Reading an antibody interface on an HPr domain protein

The target is an HPr domain-containing protein from Bacillaceae. The binder is an antibody Fv with a heavy chain (HC) and a light chain (LC).

Target sequence: MKTYFMIQEKIKPAWIQEMVIKANEFEKCQIYLECNALRINAKSQLSMSLLNGMQGVCCVSAHGENSRTAVDALRSLGTKVLN

Starting antibody: VH: EVKLEESGGGLVQPGGSMKLSCAASGFNFILGWMDWVRQSPEKGLEWVAEINSNLFGGAIHYAESVKGRFTVSRDDSKSSVYLQMNSLRAEDTGIYYCSGDSYHYWGQGTLVTVSA VL: QVVLTQSPGIMSASPGEKVTITCSASSSVLTMYWFQQKPGTSPKLWIYSTNSLASGVPARFRGSGSGTSYSLTISRMEAEDAATYYCQQRSNDVATFGGGTKLEIK

The predicted pose of the binder on its target:
């Protein structure tokens, strides 16, 4: 399951932490982010830290149980505008 | 402009069969999940079935209430999804909606009435 | 299968009032979806992933919750918010809806 979303502001550590926490709630599926030619395990805090300061179009993919819900949740967090 | 148009509804006797169609345009049909959702005054909204993109394995899931009686399919060349309904029961009566792109788009629905 | 119980079933609110609609799940779920439906129209996705507003949804709407307890809140009721709201969950690739909450304007 894949979808695309736009990151409108530069990625900050708090955004990374929220994405990692959410991704780990989906225990029975693998979740990846692809941003600016990087393919990153969304459940790894260390790997996701490579996204710090980036922006632009990302692709989220998930394989396994609840993968449709996982992609929706990660897309939602990734595109959310907090004001 | 996104459009989803359901067709094929009508009156049918219990035990009968009916096939619903949903024609889609204006979004990337090939990549997305398509859903069937029905609605009745007695049960409200009820999810019926989903079908994934053929590019991602074409997974199909059904509500327990329709398993073994209903079959969902898709035809990417016609940008269409179908719901074959067999062994219809009175409780299958309702408006049947087609929904696309993880519920972002909805058709106007087609009425199915199962009555003796 | 997860049963969703919405409360209240029907309610009225005056313009400007805060409105809260609840959705209780029979077992723990990961996220909640909310749909708005007005008479004679199809449902619309309103809130997804528990707390994210769908495109075009006014900022006065909020979603919240976790586990078995979720809610939709309108900070200040407006006449256009009169509609029926349904919650939905998706566990183990099976989706179920709540029974709906009809919100009327006074």
């Amino acid at each position: 399951m894949k979808t695309y979303f736009m990151i409108q502001e530069k990625i900050k550590p708090a955004w990374i932490q929220e994405m990692v926490i959410k991704a780990n709630e989906f225990e029975k599926c693998q979740i990846y982010l692809e941003c600016n030619a990087l393919r990153i395990n969304a459940k790894s805090q260390l790997s996701m830290s490579l996204l710090n300061g980036m922006q632009g179009v990302c692709c989220v993919s998930a394989h396994g149980e609840n993968s449709r819900t996982a992609v929706d949740a990660l897309r939602s967090l990734g595109t959310k505008v907090l004001n | 402009e996104v459009k989803l148009e359901e067709s094929g509804g009508g009156l049918v006797q219990p035990g009968g069969s009916m096939k619903l169609s949903c024609a889609a345009s204006g979004f990337n049909f090939i990549l997305g999940w398509m859903d069937w959702v029905r609605q009745s005054p007695e049960k409200g909204l009820e999810w019926v079935a989903e079908i994934n993109s053929n590019l991602f394995g074409g997974a199909i899931h059904y509500a327990e209430s329709v398993k073994g009686r209903f079959t969902v399919s898709r035809d990417d060349s016609k940008s269409s999804v179908y719901l074959q309904m067999n062994s219809l029961r009175a409780e299958d009566t309702g408006i049947y909606y087609c929904s696309g792109d993880s519920y972002h788009y909805w058709g106007q629905g087609t009425l199915v009435t199962v009555s003796a | 299968q997860v049963v969703l119980t919405q409360s209240p079933g029907i309610m009225s609110a005056s313009p400007g009032e805060k409105v809260t609609i609840t959705c209780s799940a029979s077992s723990s779920v990961l996220t909640m979806y909310w749909f708005q439906q007005k008479p004679g129209t199809s449902p619309k996705l309103w809130i997804y992933s528990t707390n994210s507003l769908a495109s075009g949804v006014p900022a006065r709407f909020r979603g919240s919750g976790s586990g078995t307890s979720y809610s939709l809140t309108i900070s200040r009721m407006e006449a256009e918010d009169a509609a029926t709201y349904y919650c939905q969950q998706r566990s183990n690739d099976v989706a179920t809806f709540g029974g709906g909450t009809k919100l009327e304007i006074k």

The site spans the target's N-terminal strand, a loop residue, F26, and the helix carrying R68, D72 and S76. Antibody residues are marked HC or LC and numbered sequentially along each chain; unmarked residues are the target's. All structures and effects here come from computation, with no experimental measurement. Each mutant is built on and compared with the reference, the best design so far.

HC D35 and HC E50 both form salt bridges with R68. What follows from HC D35G with HC E50L?

Result: Predicted affinity falls, and no reliable binding pose emerges. Removing both acids probably leaves R68 without charge partners.

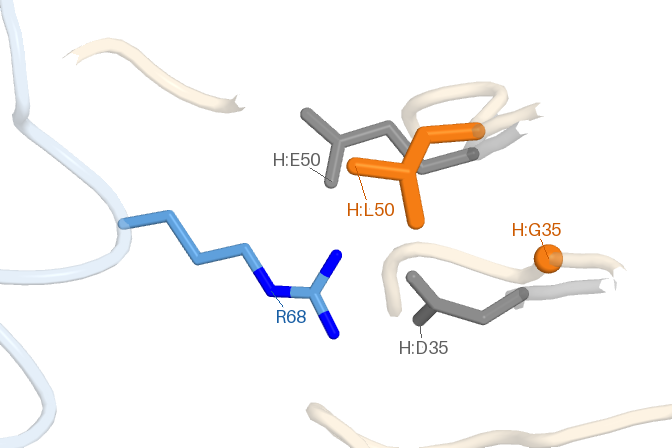
HC D35G and HC E50L, overlaid on the reference pose near R68, with old side chains gray, new ones orange and the target blue. Here and below, any dashes link polar atoms that lie close in one sampled model; the discussion ignores those that don't recur across predictions.

LC S49 rests against A73, while LC R90 lies against R68 despite their shared positive charge. How do LC S49G and LC R90N fare together?

Result: The mutant underperforms in silico and cannot be placed confidently. Any relief from repulsion may be outweighed by lost packing.

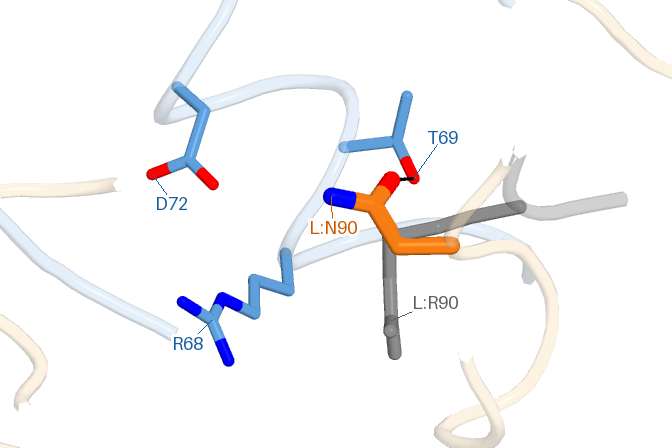
LC R90N beside R68, T69 and D72.

LC T31 packs against T69. What does LC T31L do?

Result: The modelled interface deteriorates, leaving the pose uncertain. Leucine may be too bulky here.

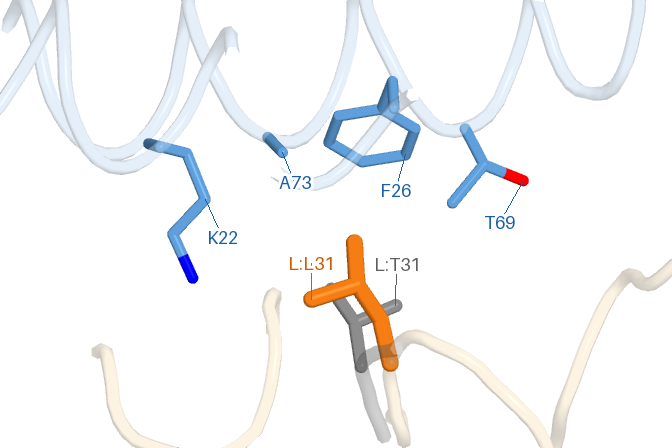
LC T31L among K22, F26, T69 and A73.

LC S52 has no stable contact, LC R90 meets R68, and LC S91 grazes N66. What about LC S52A, LC R90K and LC S91G?

Result: The mutant comes out behind in the prediction. Without a dependable pose, the cause stays open.

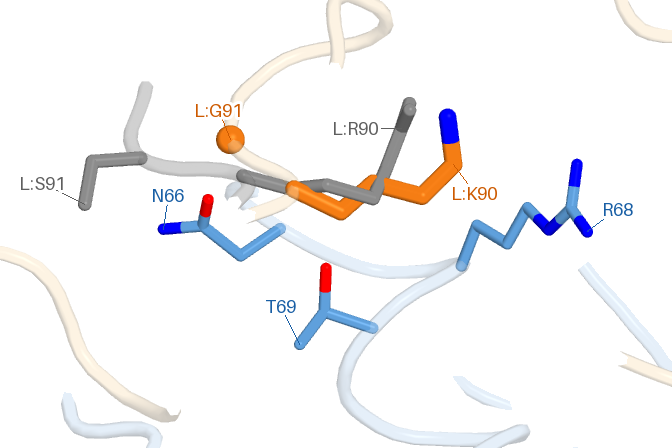
LC R90K and LC S91G near N66, R68 and T69.

Neither HC D101 nor LC N51 touches the target consistently. How does the design respond to HC D101N with LC N51S?

Result: Predicted affinity falls and the placement becomes doubtful. The contacts offer no explanation.

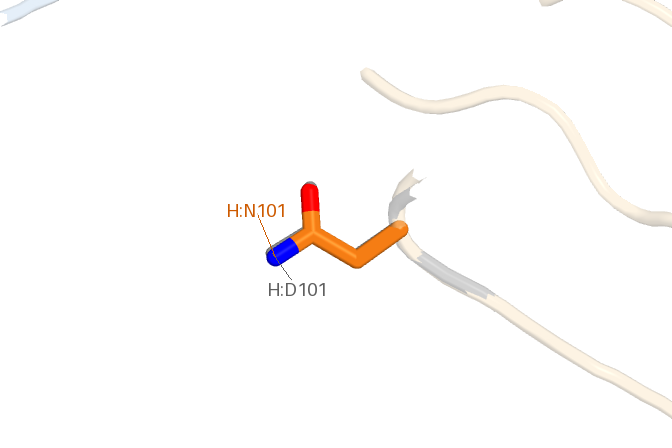
HC D101N overlaid on the reference pose, with no target residue close enough to draw.

HC S102 only brushes R68 and D72. What does the extra methyl group of HC S102T bring?

Result: It underperforms in silico, with no settled pose. Space beside the helix may be tight.

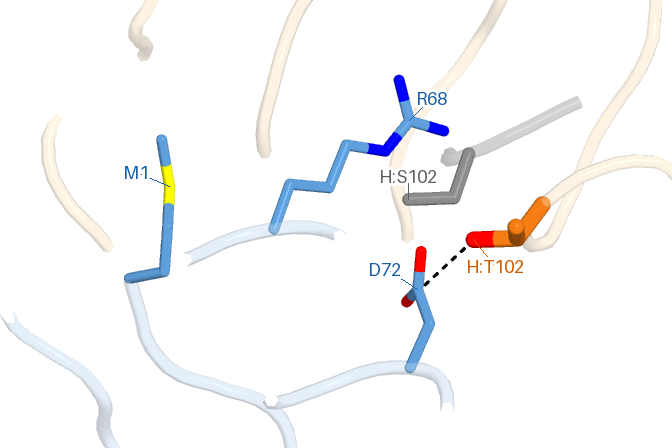
HC S102T near M1, R68 and D72.

Return to LC S49, against A73, and LC R90, against R68. What happens with LC S49D and LC R90Y?

Result: The modelled interface deteriorates and lacks a trustworthy pose. Either substitution could be responsible.

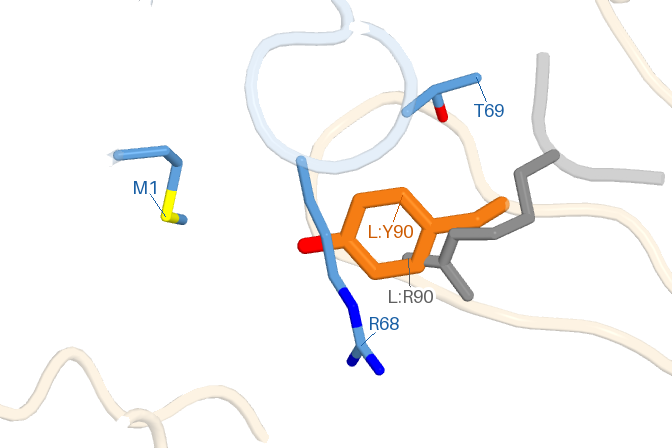
LC R90Y beside M1, R68 and T69.

HC W33, in the first heavy-chain binding loop, packs against M1 and R68. What is the effect of HC W33Y?

Result: Predicted affinity rises sharply, and this mutant becomes the reference. Tyrosine keeps those partners, while HC L31 gains a backbone hydrogen bond with Y4, and HC D101 and HC H104 reach R75. The smaller ring probably lets the heavy chain settle closer.

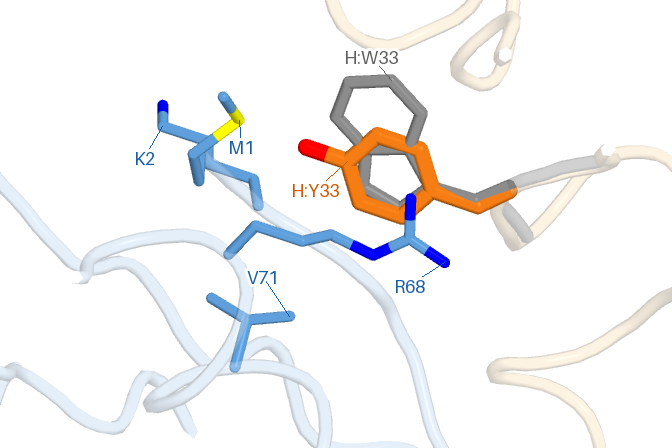
HC W33Y among M1, K2, R68 and V71, with the two designs superimposed.

HC S102 now packs against D72 and hydrogen-bonds to it. How does HC S102K fare beside that acid?

Result: It comes out far behind in the prediction, without a credible pose. As with threonine, size may be the trouble, even with a complementary charge.

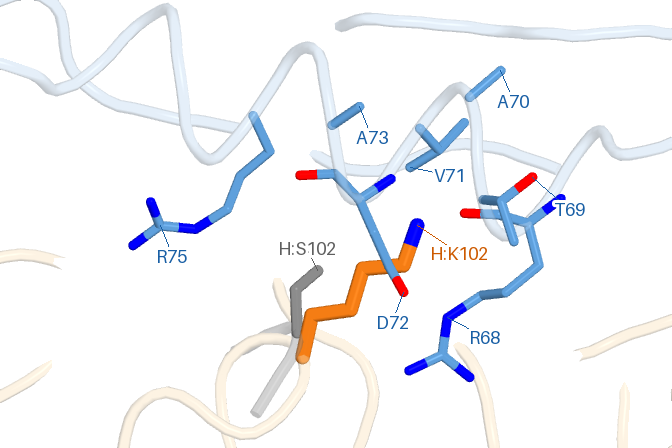
HC S102K overlaid on the reference pose near R68, D72 and R75.

LC R90 now lies against both R68 and T69. What does LC R90K do alone?

Result: The modelled interface deteriorates badly, and no firm pose remains. Charge is unchanged, so arginine's flat guanidinium group or longer reach probably matters.

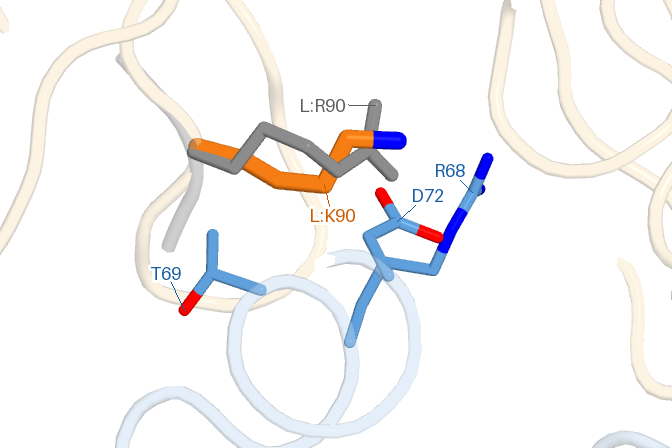
LC R90K beside R68, T69 and D72.

The framework residue LC Y48 covers A73 and S76, and LC R90 meets R68 and T69. What comes of LC Y48R with LC R90G?

Result: Predicted affinity falls steeply, with the pose unresolved. Both substitutions plausibly cost packing along the helix.

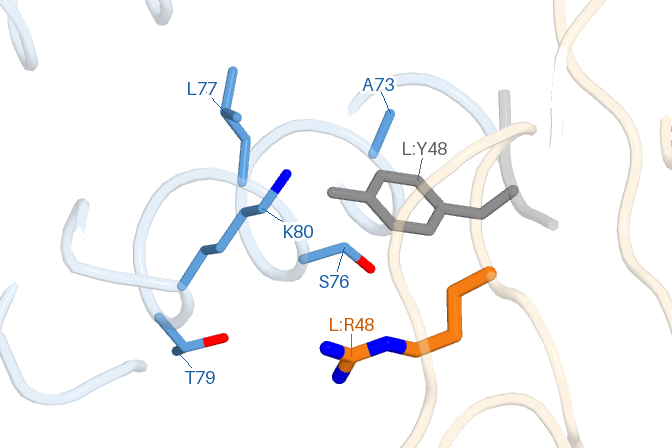
LC Y48R near A73, S76, L77 and K80.

LC L53 has no lasting contact, whereas LC N92 hydrogen-bonds to the backbone of G64, N66 and S67 and touches E65. Where do LC L53T and LC N92R lead?

Result: The prediction is about level, and the reference stays. LC T53 hydrogen-bonds to K80, but LC R92 keeps no stable contact, so gain and loss may cancel.

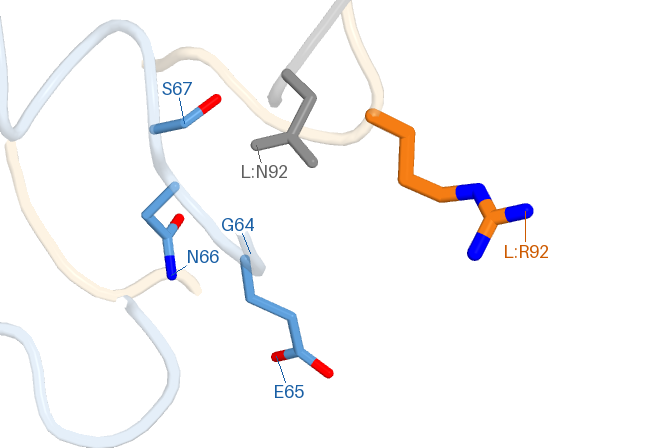
LC N92R beside G64, E65, N66 and S67.

HC Y103 skims R68 and D72, LC Y48 covers A73 and S76, and LC L53 has no regular partner. What about HC Y103R, LC Y48R and LC L53I?

Result: The mutant underperforms heavily in silico and finds no convincing pose. LC Y48R, shared with the preceding large loss, is a suspect but is never tested alone.

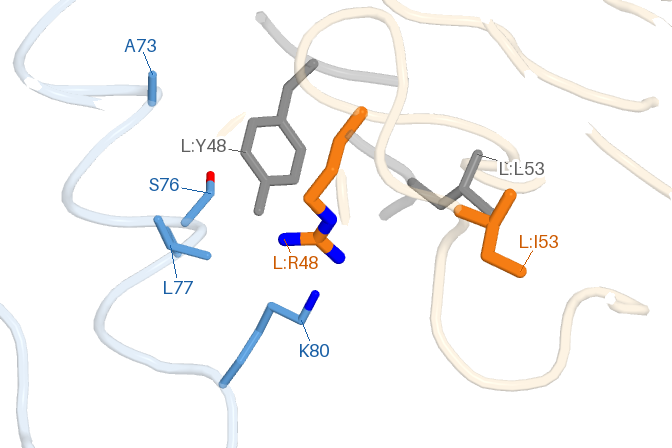
LC Y48R and LC L53I near A73, S76, L77 and K80.

HC D101 now forms a salt bridge with R75, and LC L30 packs against F26 and N66. How do HC D101N and LC L30R perform?

Result: They come out behind in the prediction. HC N101 hydrogen-bonds to R75, which HC H104 no longer packs against. LC R30 pairs with E65 but leaves F26 and approaches the positive K28, probably a poor exchange.

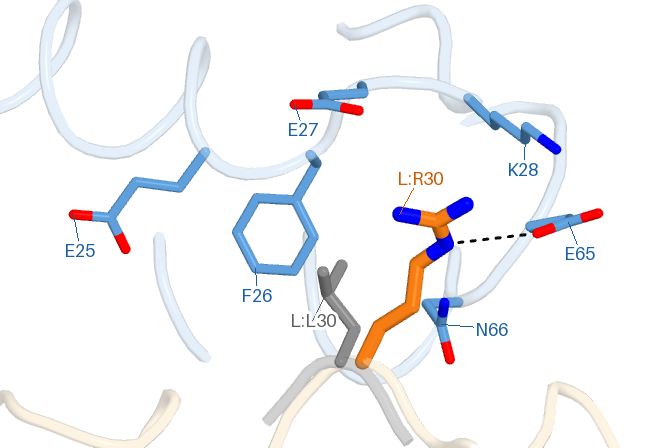
LC L30R among F26, K28, E65 and N66.

With HC D101 still at R75 and LC L30 at F26 and N66, what do HC D101S and LC L30F yield?

Result: The modelled interface improves, and both substitutions enter the reference. HC S101 hydrogen-bonds to R75, including through backbone, so that salt bridge appears dispensable. LC F30 retains F26 and N66, perhaps benefiting from ring-to-ring packing, although LC T31 loses F26 and LC S49 loses K22. The gain belongs to the pair.

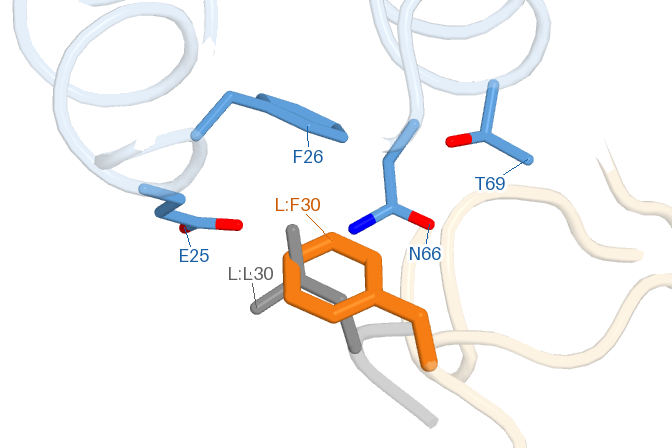
LC L30F near E25, F26, N66 and T69.

HC Y33 now contacts M1, K2, T3, R68 and V71 and hydrogen-bonds to D72. HC S101 holds R75, and LC F30 meets F26 and N66. What follows from HC Y33W, HC S101N and LC F30L?

Result: Predicted affinity falls a long way, and the pose becomes unreliable. The return of bulky tryptophan is a likely contributor, given its earlier single substitution.

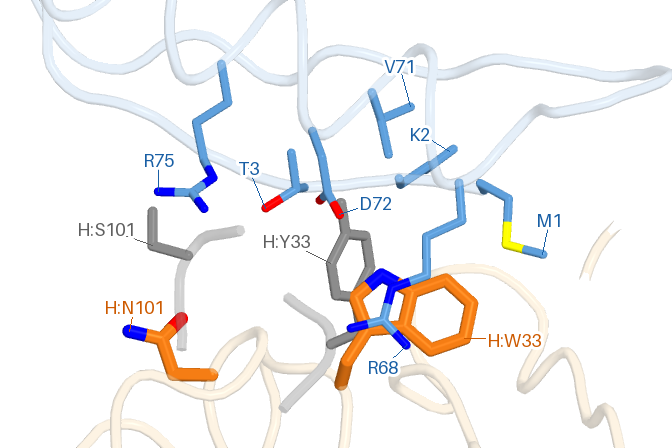
HC Y33W and HC S101N near M1, R68, D72 and R75.

LC F30 sits against F26 and N66, and LC R90 against R68. How does LC F30K combine with LC R90Y?

Result: The mutant comes out far behind in the prediction. LC Y90 still touches R68, but LC K30 leaves F26, and R75 loses its backbone bond with HC S101 and its packing with HC H104. Regained contacts from LC T31 to F26 and LC S49 to K22 apparently cannot compensate.

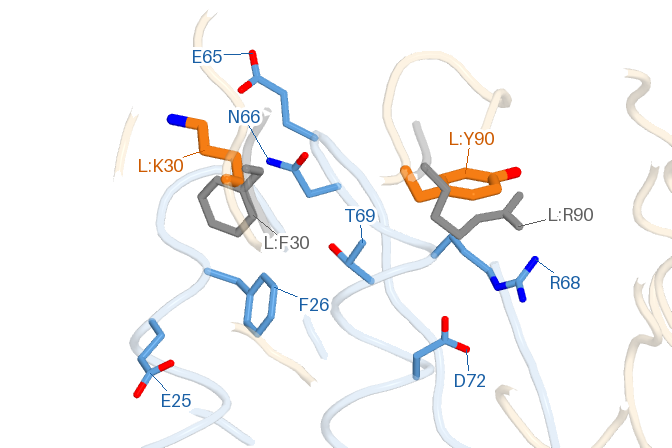
LC F30K and LC R90Y near F26, N66, R68 and T69.

HC N28 has no persistent contact, HC Y33 lies between the N-terminal strand and the helix, and HC S101 bonds to R75. What do HC N28Y, HC Y33F and HC S101Y produce?

Result: The mutant outperforms the reference in silico and replaces it. HC Y28 packs against Y4, M6 and V57 and makes a backbone hydrogen bond with Y4. HC Y101 contacts Y4, F5, R75 and T79, hydrogen-bonding to T79 and the M6 backbone. HC F33 gives up K2 and the D72 bond, and HC H104 stops packing against R75, while HC S102 gains a bond to it. Broader coverage of the strand probably helps, though no substitution is isolated.

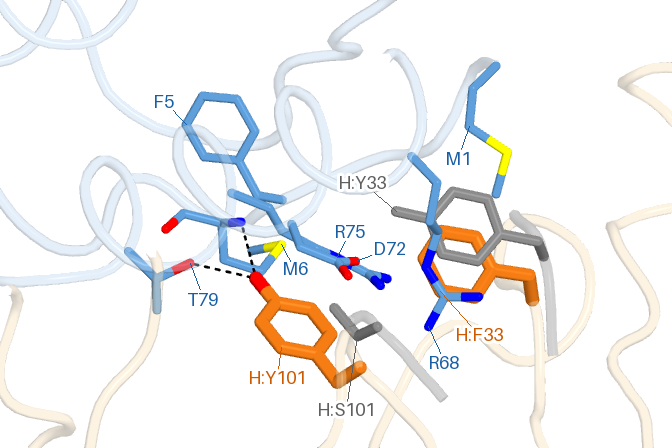
HC Y33F and HC S101Y among M1, F5, M6, R68, R75 and T79.

This last mutant is the best overall, with a confidently modelled interface and predicted affinity far above the start. It carries HC N28Y, HC W33F, HC D101Y and LC L30F.

Final antibody: VH: EVKLEESGGGLVQPGGSMKLSCAASGFYFILGFMDWVRQSPEKGLEWVAEINSNLFGGAIHYAESVKGRFTVSRDDSKSSVYLQMNSLRAEDTGIYYCSGYSYHYWGQGTLVTVSA VL: QVVLTQSPGIMSASPGEKVTITCSASSSVFTMYWFQQKPGTSPKLWIYSTNSLASGVPARFRGSGSGTSYSLTISRMEAEDAATYYCQQRSNDVATFGGGTKLEIK

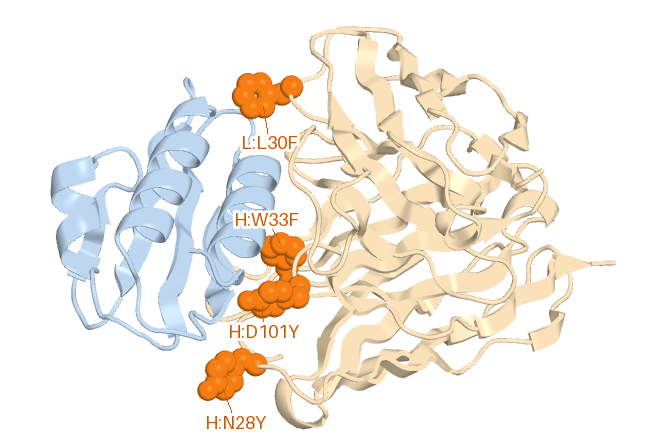
The final complex, with the target pale blue, the antibody pale orange and side chains that differ from the start as orange spheres.

What does this target want? The predictions favor acids at HC 35 and HC 50 facing R68, a single aromatic ring at HC 33 against M1 and R68, and a small serine at HC 102 beside D72. LC 90 is best left as arginine despite the neighboring like charge. With evidence only from combined substitutions, they also favor tyrosines at HC 28 and HC 101 along the N-terminal strand, phenylalanine at LC 30 against F26, and tyrosine at LC 48 over A73 and S76.

They disfavor tryptophan at HC 33, larger side chains at HC 102, leucine at LC 31 and lysine at LC 90, and, less certainly, positive residues at LC 30 or LC 48. Across the modelled site, matching shape appears to matter at least as much as pairing charges.